Target, a DUF397 domain-containing protein from Actinomycetes: MPETKPADLDLTHAEWRKSRRSGSGGNCVEVAAVSGFVAVRDSKNPDGPKLVFSAREWAAFTAGVKAGEFDLA

Starting nanobody, numbered sequentially: QVQLVESGGGLVQAGGSLRLSCAASGLTLDRYVMAWFRRAPGKEREFVAAIFVIFNITYYADSVKGRFTISRDHAKNTVSLQMNSLRPEDTAVYYCAAFGAPIDGSGDPPEPHSYWGQGTRVTVSA

All structures and effects on binding were computed rather than measured.

## Design 1: D104Y/P109Q

The CDR3 substitutions D104Y/P109Q were predicted to strengthen binding, and this design replaced the starting nanobody as the reference. Whereas Asp104 had no persistent contact, Tyr104 lay against target Leu9, Leu11, Lys50 and Val52 and hydrogen-bonded to the backbones of Leu9 and Lys50. Binder Pro102 also gained a backbone hydrogen bond with target Val52. Position 109 remained unengaged, so the tyrosine was the likelier contributor, although it was not tested alone.

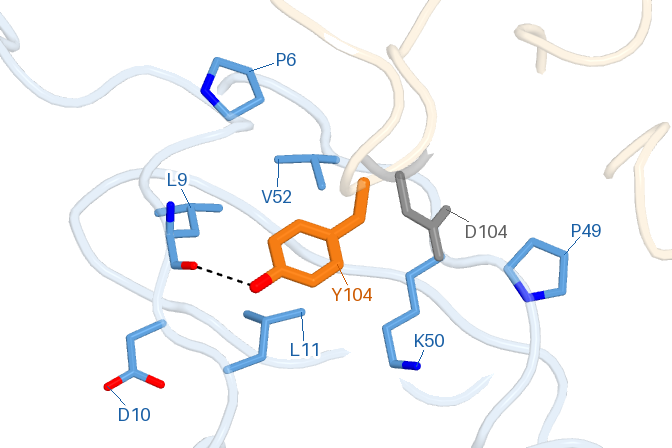
D104Y, with the old side chain in gray, the new one in orange, and target residues including Leu9, Leu11, Lys50 and Val52 in blue. Dashes in these pictures mark polar contacts in a single prediction; the text goes by what most predictions agree on, which may be fewer bonds.

## Design 2: R31P/I54V/F55W

R31P/I54V/F55W was computed to be unfavorable relative to the reference. In CDR2, the shorter Val54 lost the contacts of Ile54 with target Pro49 and Leu51, while Trp55 kept the partners of Phe55. Position 31 still only grazed the target, and binder Tyr104 disengaged from target Leu9. Reduced hydrophobic packing may have contributed.

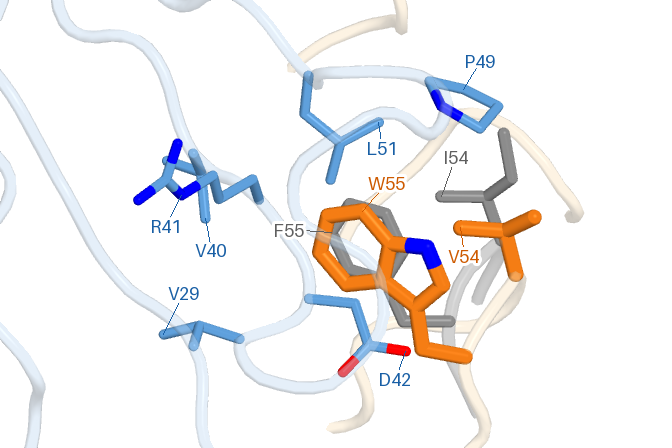
F55W and I54V beside target Val40, Arg41, Asp42, Pro49 and Leu51.

## Design 3: Y104N/H113Q/S114D

Predicted binding was essentially unchanged by Y104N/H113Q/S114D, and the reference was retained. Asn104 preserved the tyrosine's hydrogen bonds, exchanging contact with target Leu11 for Asp8. Gln113, like the histidine, only brushed target Glu57, while Asp114 gave up a backbone hydrogen bond to that glutamate and placed a like charge nearby. An aromatic ring at 104 thus appeared dispensable.

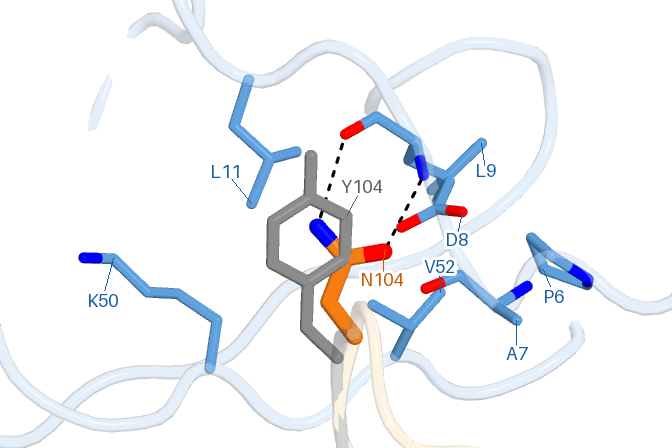
Y104N with target Asp8, Leu9, Leu11, Lys50 and Val52.

## Design 4: G100S/Y104L

G100S/Y104L was likewise computed to be neutral and was not adopted. Leu104 kept the tyrosine's packing partners and backbone pairing with target Lys50, but not the hydrogen bond to Leu9. Ser100 added a backbone hydrogen bond to target Glu57, possibly offsetting that loss.

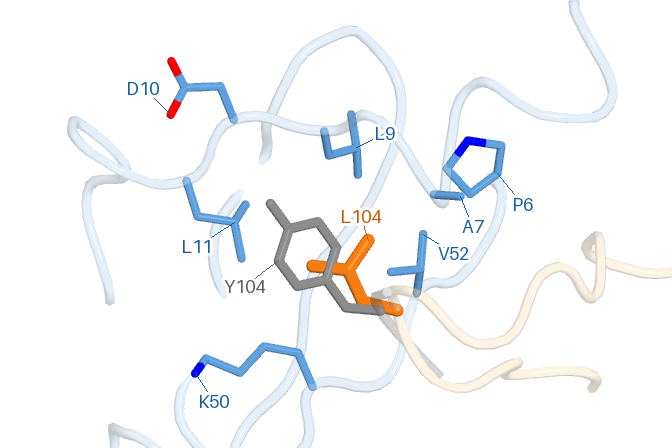
Y104L with target Leu9, Leu11, Lys50 and Val52.

## Design 5: T58L

The single CDR2 substitution T58L was predicted to weaken binding. Thr58 had only skimmed the target loop from Ser22 to Ser24, whereas Leu58 rested against Ser24 and formed backbone hydrogen bonds with it. These added contacts did not explain the result.

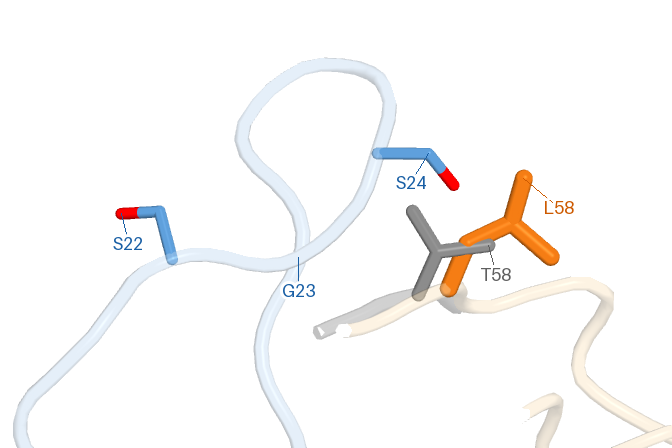
T58L next to target Ser22, Gly23 and Ser24.

## Design 6: Y59T/G100K

Y59T/G100K was predicted to diminish binding. In CDR2, Tyr59 had hydrogen-bonded to target Ser19 and the Val29 backbone while contacting Arg21, Ser22, Val29 and Phe70. Thr59 bonded instead to target Glu69 and the Arg21 backbone, and its packing shrank to Ser22 and Phe70. Lys100, like the glycine, hardly met the target, suggesting that the lost reach of the tyrosine mattered more.

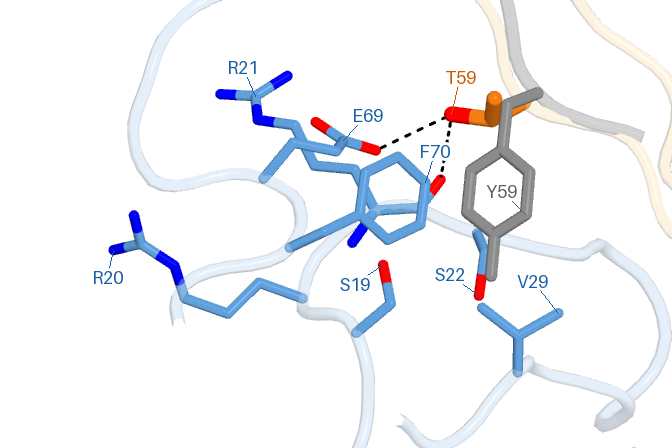
Y59T among target Ser19, Arg21, Val29, Glu69 and Phe70.

## Design 7: S114T

S114T made no appreciable difference to computed binding, and the reference stood. Thr114 retained the serine's backbone hydrogen bond to target Glu57 and formed a further bond with the same residue. Such bonds compete with water, which may have limited the benefit.

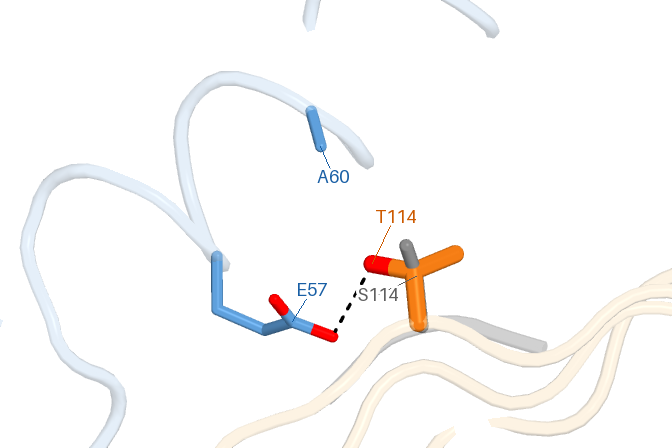
S114T near target Glu57 and Ala60.

## Design 8: Y59R/Y104D

Y59R/Y104D was computed to be strongly unfavorable. No reliable binding geometry emerged, so the new contacts could not be assigned. Both tyrosines had combined packing with hydrogen bonds to the target backbone, and replacing them with charged residues plausibly removed two anchors at once.

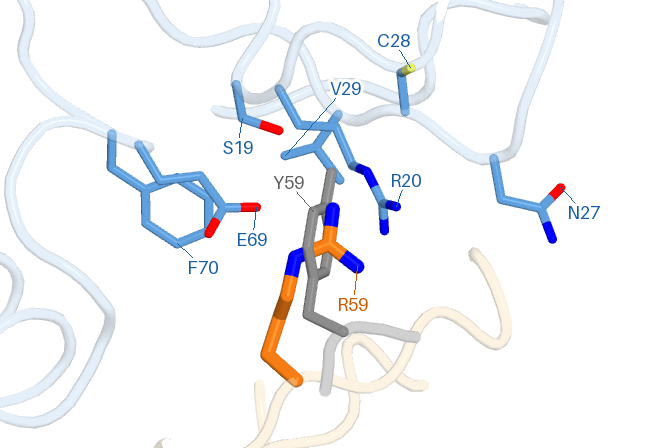
Y59R shown with target Ser19, Val29, Glu69 and Phe70.

## Design 9: V33I/H113G/S114T

V33I/H113G/S114T was predicted to boost binding and became the reference. In CDR1, Ile33 contacted target Phe53 and Phe61 as the valine had, perhaps filling the space beside these rings more fully. Gly113, like the histidine, scarcely reached target Glu57, to which Thr114 again added a hydrogen bond. Framework Glu44 gained a salt bridge with target Lys66. Since S114T alone had been neutral, the gain probably required at least one of the other substitutions.

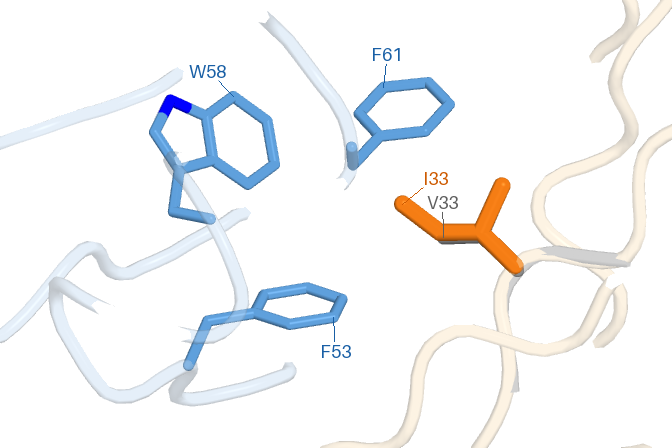
V33I beside target Phe53, Trp58 and Phe61.

## Design 10: A101R

A101R was predicted to weaken binding relative to the new reference. Arg101 traded the alanine's packing against target Val52 and Phe53 for a salt bridge with Glu57. Nearby, binder Tyr104 lost its hydrogen bond to target Leu9 and its contact with Leu11. The long, charged side chain apparently disturbed the fit of CDR3 by more than the ion pair could repay.

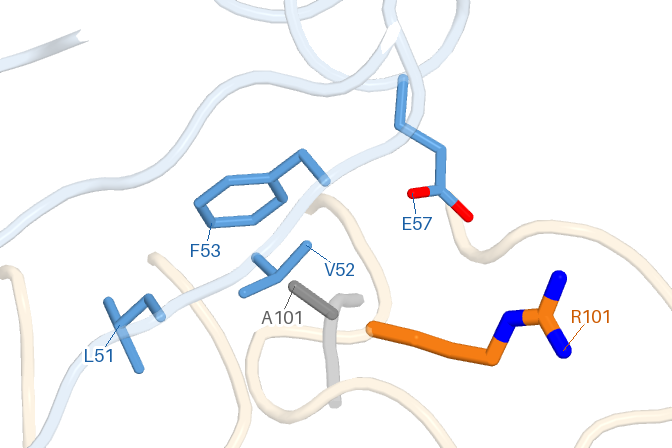
A101R with target Leu51, Val52, Phe53 and Glu57.

## Design 11: I33M/I54L/T114S

The combination I33M/I54L/T114S was computed to be unfavorable. Met33 and Leu54 kept the partners of the isoleucines, but Ser114 no longer hydrogen-bonded to target Glu57, and binder Phe52 shifted from target Phe61 to Phe53. Serine and threonine at 114 had earlier been interchangeable, so altered hydrophobic shape at 33 or 54 was a plausible cause.

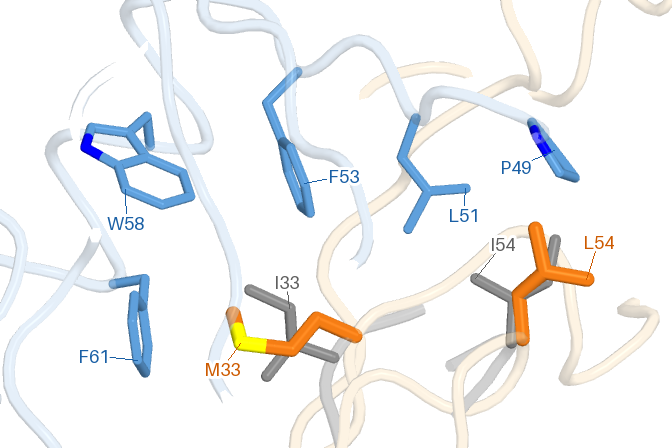
I33M and I54L with target Pro49, Leu51, Phe53 and Phe61.

## Design 12: I33M/I57L/F99I

I33M/I57L/F99I was predicted to diminish binding sharply. Met33 again kept its aromatic partners, while Leu57 retained target Asn27 and Cys28 but lost Val29 and Asp42. Ile99 met target Phe53 rather than the helical Ala60 and Phe61 covered by Phe99, and the salt bridge from binder Glu44 disappeared. Packing thus seemed to suffer in both CDR2 and CDR3.

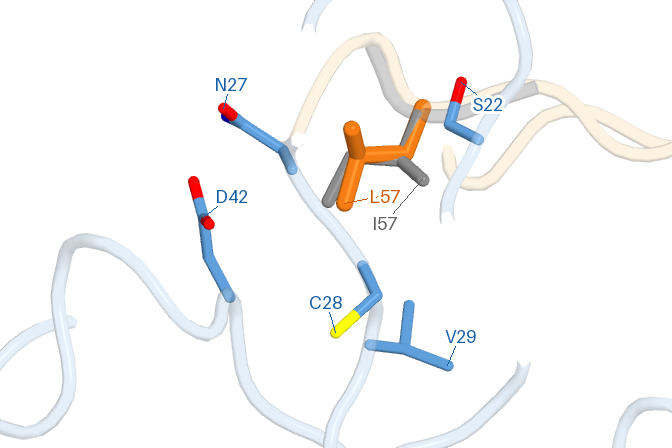
I57L beside target Asn27, Cys28, Val29 and Asp42.

## Design 13: F55M/G100A

Weaker binding was predicted for F55M/G100A. Met55 maintained the phenylalanine's contacts with target Arg41, Asp42 and Leu51, but not those with Val29, Val40 and Pro49. Position 100 stayed marginal, although binder Thr114 lost its hydrogen bonds to target Glu57. A flexible chain may have covered this largely nonpolar patch less well than a ring, but an effect of Ala100 could not be excluded.

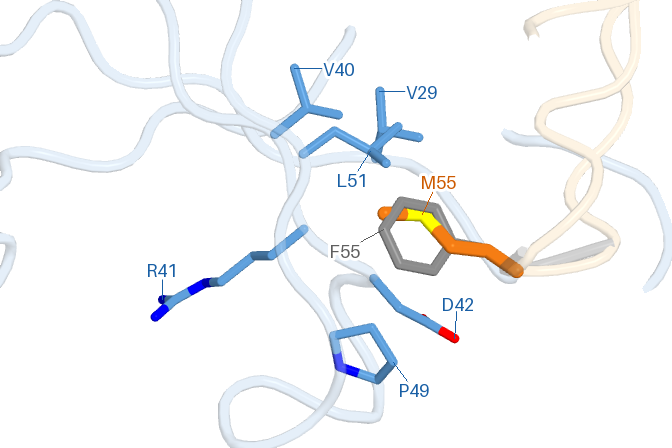
F55M among target Val29, Val40, Arg41, Asp42, Pro49 and Leu51.

## Design 14: P102V

P102V was computed to be favorable and was carried into the reference. Val102 preserved the proline's contact with target Pro6 and backbone pairing with Val52, and additionally reached Ala7. Binder Gly105 gained a backbone hydrogen bond with that alanine. Removing the proline ring may have let CDR3 settle more closely along the target's N-terminal segment.

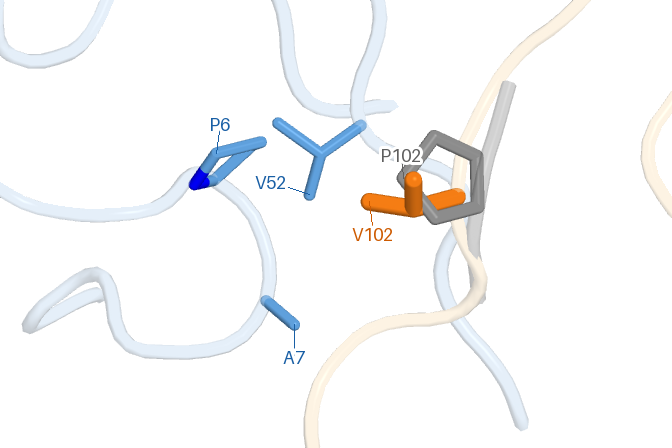
P102V with target Pro6, Ala7 and Val52.

## Design 15: F99S

On its own, F99S was predicted to weaken binding. Phe99 had rested on target Ala60 and Phe61, whereas Ser99 made only glancing contact with Phe53 and Phe61. The bond between binder Gly105 and target Ala7 was also lost. The small, polar serine presumably left the hydrophobic face of the helix poorly covered.

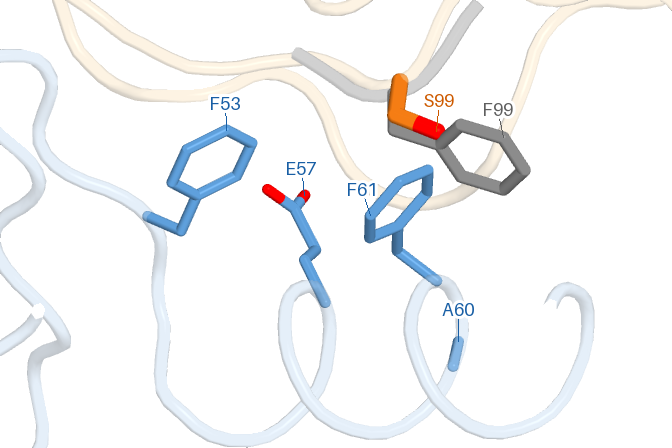
F99S near target Phe53, Glu57, Ala60 and Phe61.

## Design 16: Y59N/F99M

Y59N/F99M was computed to be markedly unfavorable. Asn59 still touched target Arg21 and Phe70 but lost the tyrosine's packing and hydrogen bonds with Ser19 and Val29. Met99 kept target Phe61 but not Ala60, and binder Thr114 lost its backbone bond to target Glu57. The removal of either ring could have contributed.

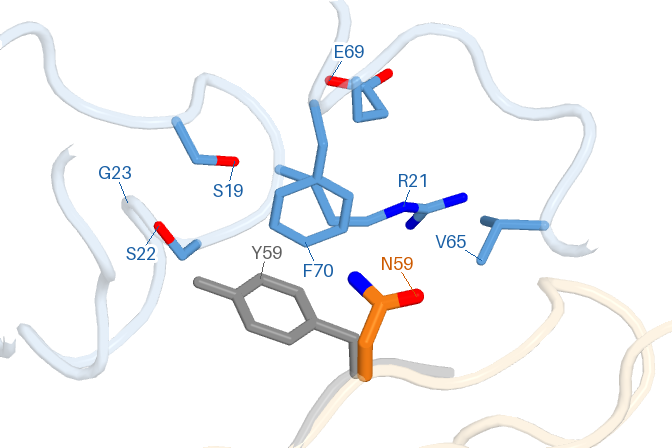
Y59N among target Ser19, Arg21, Glu69 and Phe70.

## Preferences of the target

Design 14, carrying V33I/P102V/D104Y/P109Q/H113G/S114T, was the best overall. It was predicted to bind far more strongly than the starting nanobody, and its interface was modelled with moderate confidence.

Final sequence: QVQLVESGGGLVQAGGSLRLSCAASGLTLDRYIMAWFRRAPGKEREFVAAIFVIFNITYYADSVKGRFTISRDHAKNTVSLQMNSLRPEDTAVYYCAAFGAVIYGSGDQPEPGTYWGQGTRVTVSA

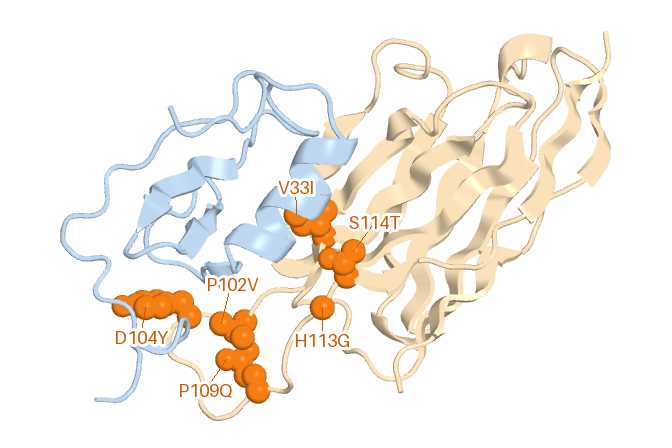
The final complex, with the target in pale blue, the binder in pale orange, and side chains that differ from the start as orange spheres.

The predictions favored a hydrophobic core in which binder Ile33, Phe52 and Phe99 surrounded target Phe61, with direct evidence for a large nonpolar residue at 99. In CDR2, they favored keeping Ile54 and Phe55 against target Pro49 and Leu51, Ile57 against Val29 and Asp42, and Tyr59 hydrogen-bonded to Ser19 and the Val29 backbone, although these positions were varied only in combination.

In CDR3, the preferred arrangement was a small Ala101, followed by Val102, residue 104 and Gly105 pairing their backbones with target Val52, Lys50 and Ala7, respectively. Position 104 appeared to accept varied uncharged side chains, namely tyrosine, leucine and asparagine.

The predictions argued against removing the rings at binder positions 55, 59 and 99, charging 59 and 104 together, or introducing Leu58 or Arg101. Overall, they favored close nonpolar packing and backbone pairing along CDR3, whereas an added hydrogen bond or salt bridge was not sufficient in itself.